Client: What surface of the target does this minibinder cover?

Consultant: The target is a eukaryotic protein-serine/threonine kinase. The binder's two helices lie along its N-terminal helical stretch, a strip of hydrophobic side chains interspersed with charged ones, and reach some nearby loops. Every structure and effect on binding here comes from prediction, not laboratory measurement.

Client: These are the sequences.

Target: MPEIHQFLDGFYLSRIGIRILIGQHIALHEPPKSNHIGLICTRCSPVQVAQDAINDARAICLREYGASPEVTVYGDPGFTFPYVPSHLHHMVFELVKNSLRAVQDKFEHADVDSDPPPIRLVVAEGGEDVTIKVSDEGGGIPRSGMCNIWTYLYSTAKQPVEMENVQDNDGPVVLAGYGYGLPISRLYARYFGGDLQIISMEGYGTDAYLHLNRLGNSQEPLP

Starting binder: MSEADEYIYIALQRALRNLRERYRELEERGRRSEENREEIERILRIMRRDMAEAEIYLAIYFR

Predicted complex (target, then binder):
């Protein structure tokens, strides 16, 4: 493993922590919001946040490709857990954006009348964590490309993803390649003790597993 | 200042100190090696901006 990649993990994790601390301070000094303690929503619905993120990602896909695959959501819409909704939105948005692009690229050169297979998003409640799986049939990631999806230095995005708008903005409207989105999303998941794992079958598709810890009153993820 | 404010202040000061240390480390790495120098310079600029924003925020809202 290159030393600079591990160094950049540390830098971006510190950046996330600083932005969380500032964002928490700002939110705690604004008018109280129901079910919120600063940035944390005590009753965050992953199904609802995922649907919002899907809508945003599909809107970008429609603008850039003129079409967008369907995304099917599976899970209990009544399930909630304590989390930071803006972080969840960002992570799901990035995963869905990548799947939409992969499916569009694979099926754009196929039959004009072919309906692309839907992307499937599953929310699974565990006893100690919440897992979100995003599955596509977008042709998978070649073996030669798998190391690049986690690297910070080989971004192909036209505009790098910035973290300054976690709180306020919807972020960039450009559907980018494999820039900083996946490594940053994995750090967001890891910041609170979760993880992001990618399992790909070249020629078929990709599964992304987003593992999220439940935030409680004893969480100390703020640096 | 509330207990939450005091906690955030201390944590932010520590995070800023750690970020300054990481900045110096990356800056030195960029001087030793030409590999990825342009990307390192871009990251150094982001780090400087982040440090400045945190320092300004601390000065305005915690003093």
């Amino acid at each position: 493993m290159p030393e600079i990649h591990q160094f950049l993990d540390g830098f971006y994790l510190s950046r996330i922590g600083i932005r969380i601390l500032i964002g928490q301070h700002i939110a705690l000094h604004e008018p109280p919001k129901s079910n919120h303690i600063g940035l944390i929503c005590t009753r965050c619905s992953p199904v609802q946040v995922a649907q919002d993120a899907i809508n945003d990602a599909r809107a970008i896909c429609l603008r850039e490709y003129g079409a967008s695959p369907e995304v099917t959501v599976y899970g209990d819409p009544g399930f909630t857990f304590p989390y930071v909704p803006s972080h969840l939105h960002h992570m799901v948005f990035e995963l869905v954006k990548n799947s939409l692009r992969a499916v569009q690229d694979k099926f754009e050169h196929a039959d004009v009348d072919s309906d692309p297979p839907p992307i499937r998003l599953v929310v699974a409640e565990g006893g100690e964590d919440v897992t979100i799986k995003v599955s596509d049939e977008g042709g998978g990631i070649p073996r030669s490309g798998m190391c690049n999806i986690w690297t910070y230095l080989y971004s192909t995005a036209k505009q790098p993803v910035e973290m300054e708008n976690v709180q306020d903005n919807d972020g960039p409207v450009v559907l980018a390649g494999y820039g900083y989105g996946l490594p940053i999303s994995r750090l967001y998941a890891r910041y609170f003790g979760g993880d992001l794992q990618i399992i790909s079958m070249e020629g078929y598709g990709t599964d992304a597993y987003l593992h999220l810890n439940r935030l409680g009153n004893s969480q100390e993820p703020l640096p | 200042m509330s207990e939450a404010d005091e906690y955030i202040y201390i944590a932010l000061q520590r995070a800023l100190r750690n970020l300054r240390e990481r900045y110096r480390e990356l800056e030195e790495r960029g001087r030793r090696s030409e590999e990825n120098r342009e990307e390192i310079e871009r990251i150094l600029r982001i780090m400087r901006r982040d440090m400045a924003e945190a320092e300004i925020y601390l000065a305005i809202y915690f003093r």

Each round edits the best design so far and is compared with it. What does A11Y+N36Y do?

Consultant: It gives a poorer predicted binder. The binder's Tyr11 keeps alanine's contact with target Leu21 and adds Pro223, while its Tyr36 keeps target Leu153 and adds Met1. Those extra contacts don't explain the loss, and both edits are dropped.

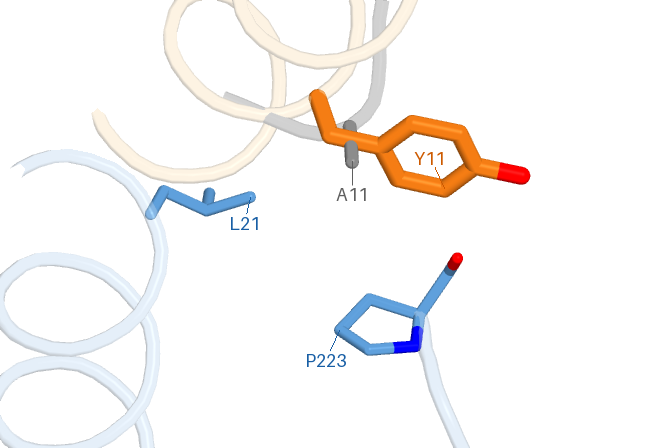
A11Y beside target Leu21 and Pro223, with the old side chain gray, the new one orange and target residues blue. Only one of the repeated predictions is pictured each time, with dashes for its possible hydrogen bonds; the text goes by what most predictions agree on, which may be fewer bonds.

Client: And L12S+E53L?

Consultant: That is a large predicted loss, leaving no reliable placement for the binder. Its Leu12 nestles among target Ile18, Leu21 and Ile22, a greasy patch that small, polar serine would probably fill badly. Its Glu53 only grazes target Arg19, though the pair can't be separated.

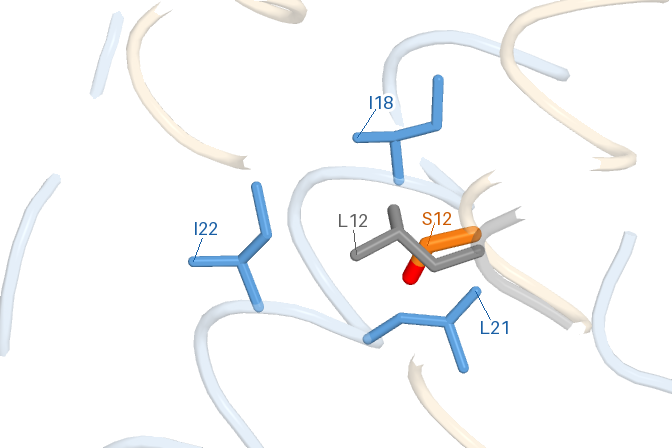
L12S with target Ile18, Leu21 and Ile22.

Client: What about L16Y+R42K?

Consultant: Predicted binding is weaker. Binder position 16 has no lasting target contact as leucine or tyrosine, and Lys42 gives up arginine's faint touch on target Tyr180. So little changes at the interface that the cause is unclear.

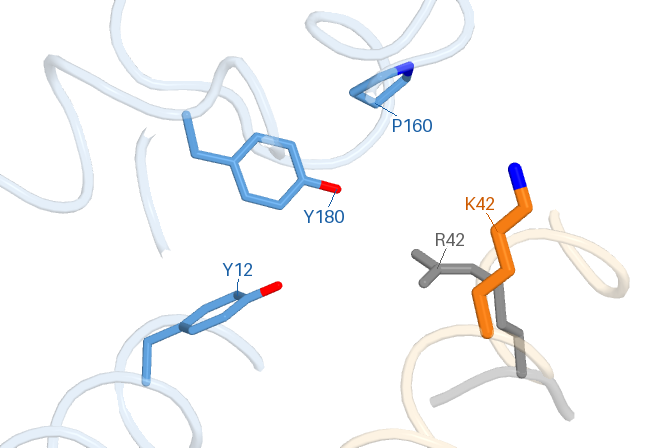
R42K near target Tyr12, Pro160 and Tyr180.

Client: How does E25N+A54N fare?

Consultant: It is expected to hurt. Binder Asn25 loses glutamate's marginal contact with target Phe7, and binder Asn54, like alanine, just brushes target Ile18 and Ile22. A polar amide may suit those neighbors poorly. Elsewhere, the binder's Asn36 reaches target Ile4, but its Glu39 stops resting against target Leu153.

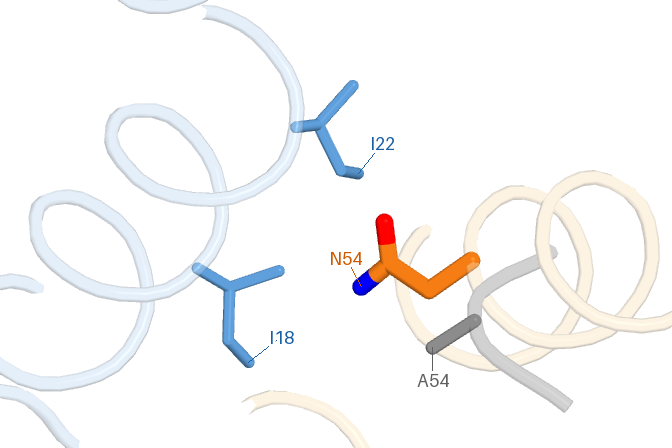
A54N beside target Ile18 and Ile22.

Client: What happens with I8L?

Consultant: Even this conservative swap is predicted to diminish binding. On the binder's first helix, Ile8 touches target Leu21 and His25, whereas leucine keeps only His25. Moving the branch point apparently costs the fit against Leu21, so isoleucine stays.

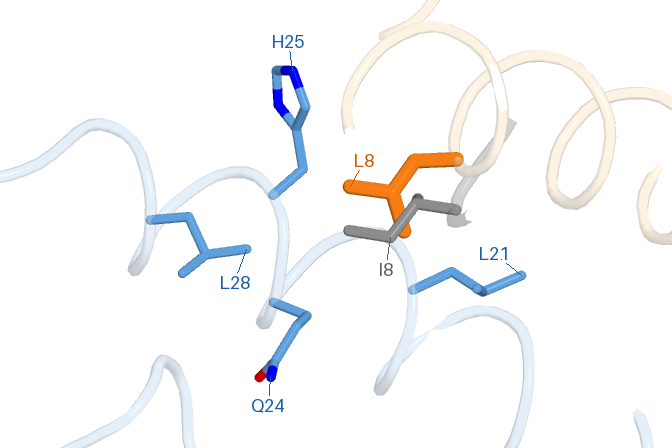
I8L among target Leu21, Gln24, His25 and Leu28.

Client: And A11P+Y57R?

Consultant: The pair is a predicted loss. Binder Tyr57 lies against target Ile22, His25 and Ile26 and hydrogen-bonds to His25; arginine loses that bond and the Ile22 contact. Binder Pro11 still meets target Leu21 but may distort the first helix, whose contacts rearrange: its Tyr9 engages target His25, while its Asp5 loses a hydrogen bond to target His29.

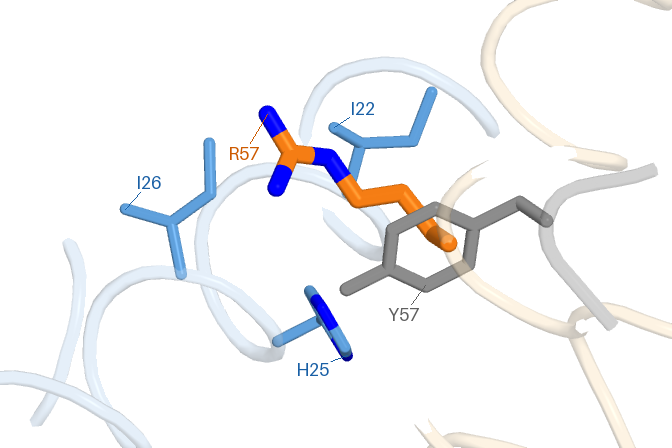
Y57R against target Ile22, His25 and Ile26.

Client: What does I8Y+A11L bring?

Consultant: Predicted binding is about the same. Both larger side chains keep their old partners, with binder Tyr8 adding target Gln24 and binder Leu11 adding target Pro223. Meanwhile the binder's Leu12 slips off target Ile18, which may offset the additions. The starting design remains the best design so far.

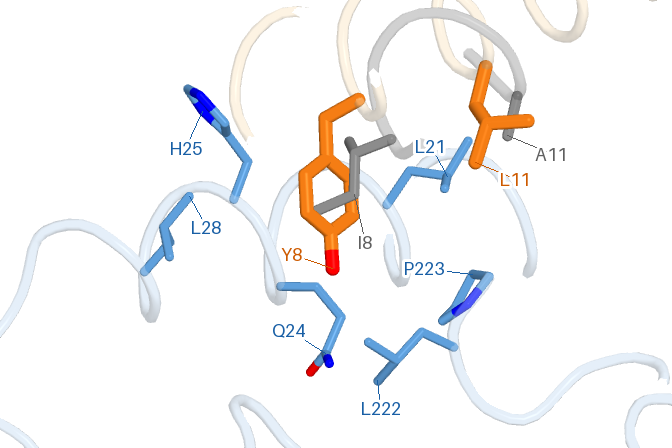
I8Y+A11L with target Leu21, Gln24, His25, Leu28 and Pro223.

Client: How about E39V+D50P?

Consultant: The result is a much poorer predicted binder, whose position on the target is uncertain. The edits remove binder Glu39's hydrogen bond to target Tyr180 and binder Asp50's salt bridges to target Arg15 and Arg19. Proline could also kink the second helix, so charge and shape may both be involved.

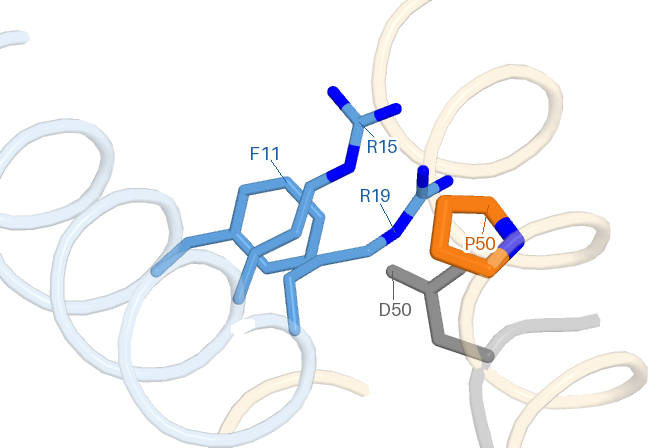
D50P near target Phe11, Arg15 and Arg19.

Client: What comes of R22I?

Consultant: It is a predicted gain and is carried forward. Binder Ile22 sits against target Phe7 and Gly10, just as arginine does. A compact hydrocarbon plausibly suits this nonpolar spot better than a long, charged chain. New contacts also form nearby, from binder Leu19 to target Ser14 and from binder Arg29 to target Phe7.

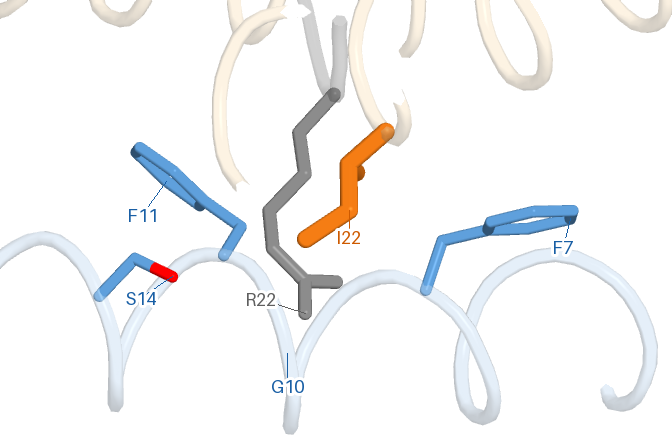
R22I with target Phe7, Gly10, Phe11 and Ser14.

Client: And A11R+A54P?

Consultant: Predicted binding is stronger, so both edits join R22I. Binder Arg11 and Pro54 keep the alanines' partners, target Leu21 and Ile18 respectively, but the whole binder shifts. Its Ala4 now reaches target Leu28, its Leu16 target Ile18, and its Ile22 target Phe11, although its Asp50 loses the salt bridge to target Arg15. The new seating may explain the gain; neither edit can be credited alone.

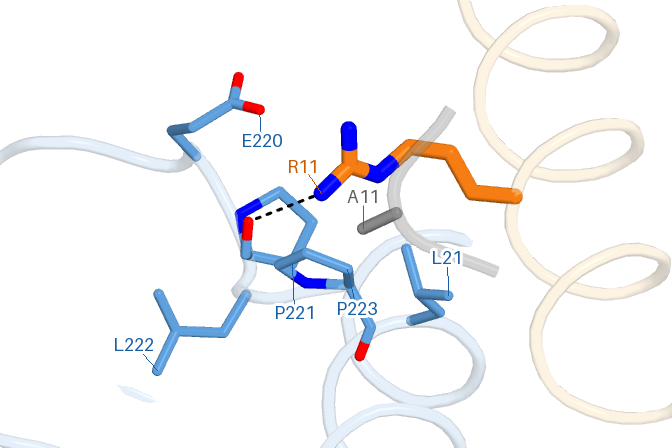
A11R near target Leu21 and the stretch from Glu220 to Pro223.

Client: What is the effect of L19F+N36S?

Consultant: It is expected to hurt badly. Binder Leu19 fits against target Phe11, Ser14 and Ile18; phenylalanine keeps these and adds Arg15, yet may be too bulky for the middle of the interface. Binder Ser36 also loses asparagine's contact with target Met1, so either edit could be responsible.

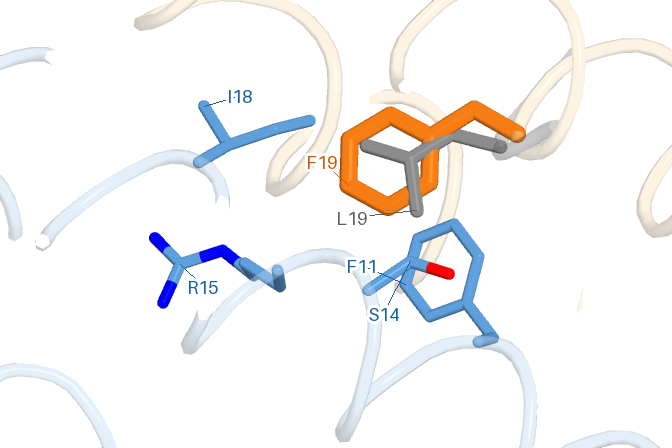
L19F among target Phe11, Ser14, Arg15 and Ile18.

Client: What about L26F?

Consultant: There is no clear change in predicted binding. Binder Leu26 only skims target Ile4 and Phe7, while phenylalanine settles against both and Met1. However, binder Ile40 loses target Ile4, suggesting that one contact replaces another. Leucine stays.

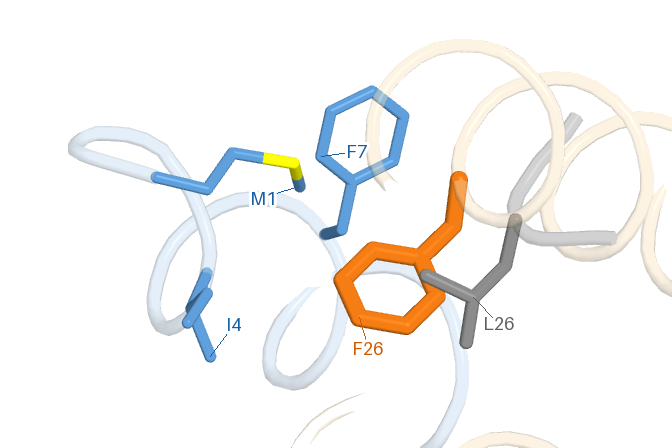
L26F beside target Met1, Ile4 and Phe7.

Client: And R14I+A15Q?

Consultant: Predicted binding holds level, and the pair is set aside. In this design, binder position 14 makes no persistent target contact with either side chain. Binder Gln15 keeps alanine's contact with target Ile18 and hydrogen-bonds to target Ser14, perhaps merely replacing bonds to water.

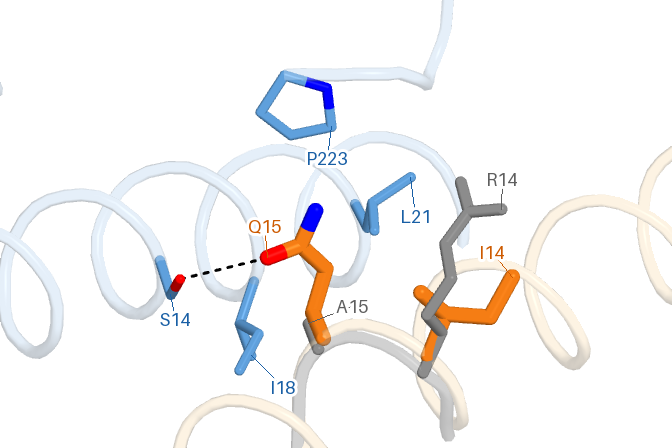
R14I+A15Q with target Ser14, Ile18, Leu21 and Pro223.

Client: How does R29Y do?

Consultant: It is expected neither to help nor to hurt. Binder Arg29 forms a salt bridge with target Glu3 and leans on target Phe7. Tyrosine touches both without the charge pairing, and its ring may make up the difference here. Arginine is retained.

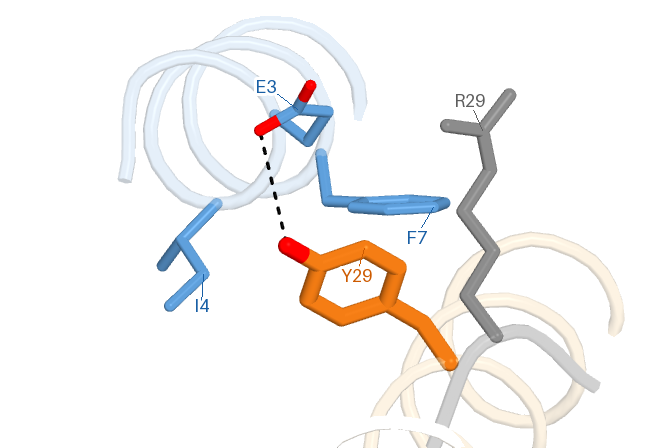
R29Y near target Glu3, Ile4 and Phe7.

Client: What does E39F+I43V give?

Consultant: A better predicted binder, and both edits are kept. Binder Glu39 has no stable target contact by now, whereas phenylalanine gathers target Met1, Ile4, His5 and Leu153 around its ring. Binder Val43 keeps target Leu8 but gives up isoleucine's contact with Leu153. The ring probably fills a largely nonpolar hollow, with the smaller valine making room, though neither edit appears alone.

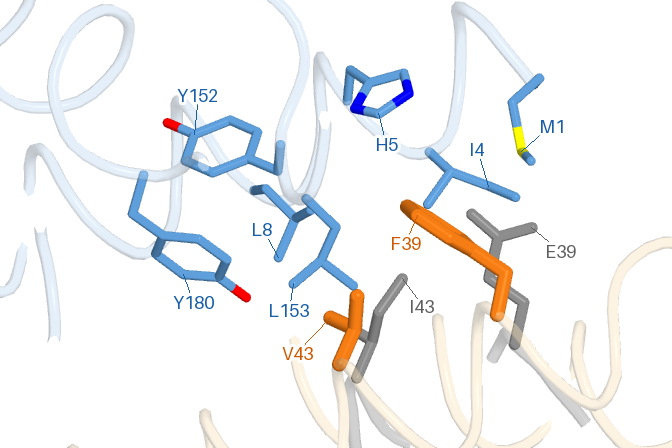
E39F+I43V with target Met1, Ile4, His5, Leu8 and Leu153.

Client: And R29Y on this design?

Consultant: This time it is a predicted loss. Binder Tyr29 again forfeits the salt bridge to target Glu3, and now touches target Ile4 as well as Glu3 and Phe7. Binder Phe39 loses target His5, so the two rings may compete around Ile4. An edit's effect can depend on its neighbors.

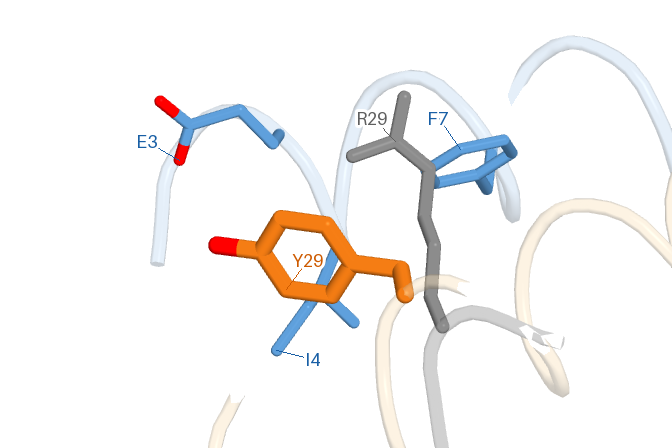
R29Y with target Glu3, Ile4 and Phe7.

Client: What happens with M47Q?

Consultant: Predicted binding is far weaker. On the second helix, binder Met47 lies against target Leu8 and Phe11. Glutamine keeps Phe11 and hydrogen-bonds to target Tyr12 but loses Leu8, and the binder's Asn18 and Leu19 both let go of target Ser14. The new bond seems poor compensation for placing an amide in a hydrophobic patch, so methionine stays.

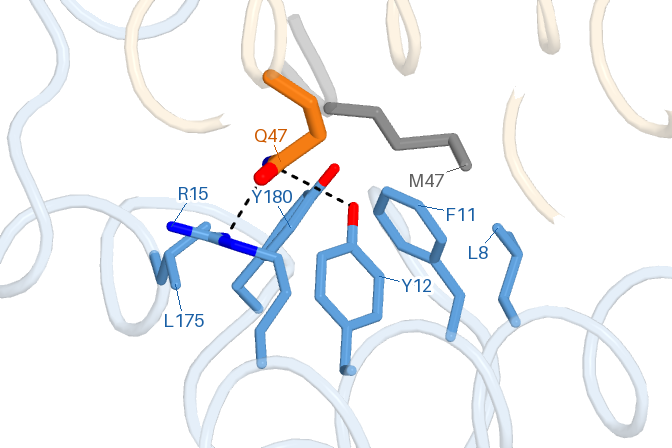
M47Q among target Leu8, Phe11, Tyr12 and Arg15.

Client: And I8Y alone?

Consultant: Predicted binding is essentially unchanged. Binder Tyr8 keeps isoleucine's contacts with target Leu21, Gln24 and His25 and extends to Leu28. There seems to be room for a ring but no reward for it, and isoleucine remains.

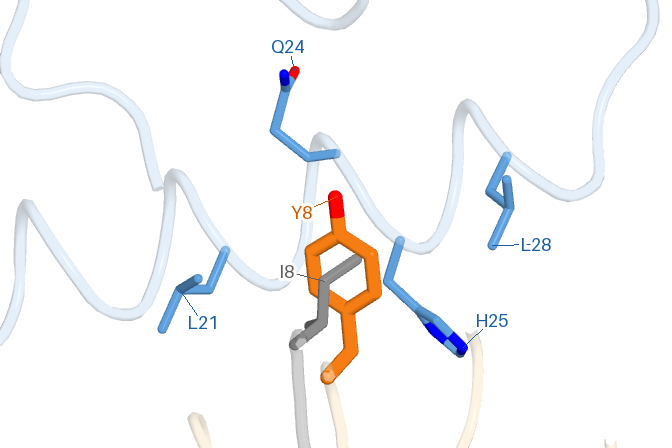
I8Y against target Leu21, Gln24, His25 and Leu28.

Client: Which design is best overall?

Consultant: The one carrying A11R+R22I+E39F+I43V+A54P. It is a far better predicted binder than the start, and its interface is modelled with confidence.

Final binder: MSEADEYIYIRLQRALRNLREIYRELEERGRRSEENREFIERVLRIMRRDMAEPEIYLAIYFR

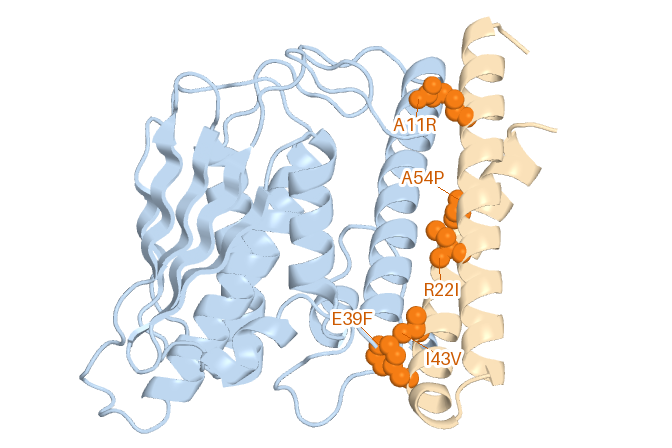
The final complex, with the target pale blue, the binder pale orange and side chains that differ from the start as orange spheres.

Client: So what does this target want from a binder?

Consultant: The predictions favor well-fitted hydrophobic side chains along the target's helical strip. On the binder, that means Ile22 against target Phe7 and Phe11, Met47 against target Leu8 and Phe11, and Phe39, paired with Val43, by target Ile4 and Leu153. The evidence is clearest for binder positions 22 and 47, each changed alone. Binder Leu12 and Leu19 cover target Ile18, while position 8 needs to reach target Leu21, as isoleucine and tyrosine do.

Polar contacts flank this strip in the final model. The binder's acidic Asp50 and Glu53 pair with target Arg15, Glu53 also with Arg19, and its Arg29 with target Glu3. Binder Tyr57 offers target His25 both a ring and a hydrogen bond.

The predictions argue against leucine at binder position 8, glutamine at 47, and tyrosine at 29 alongside Phe39. Serine at 12 and phenylalanine at 19 are suspect, though each comes with a second edit. Proline depends on context, appearing in losing pairs at 11 and 50 but a winning pair at 54. Avoid adding bulk merely to gain contacts, since larger side chains here often touch more of the target without improving predicted binding.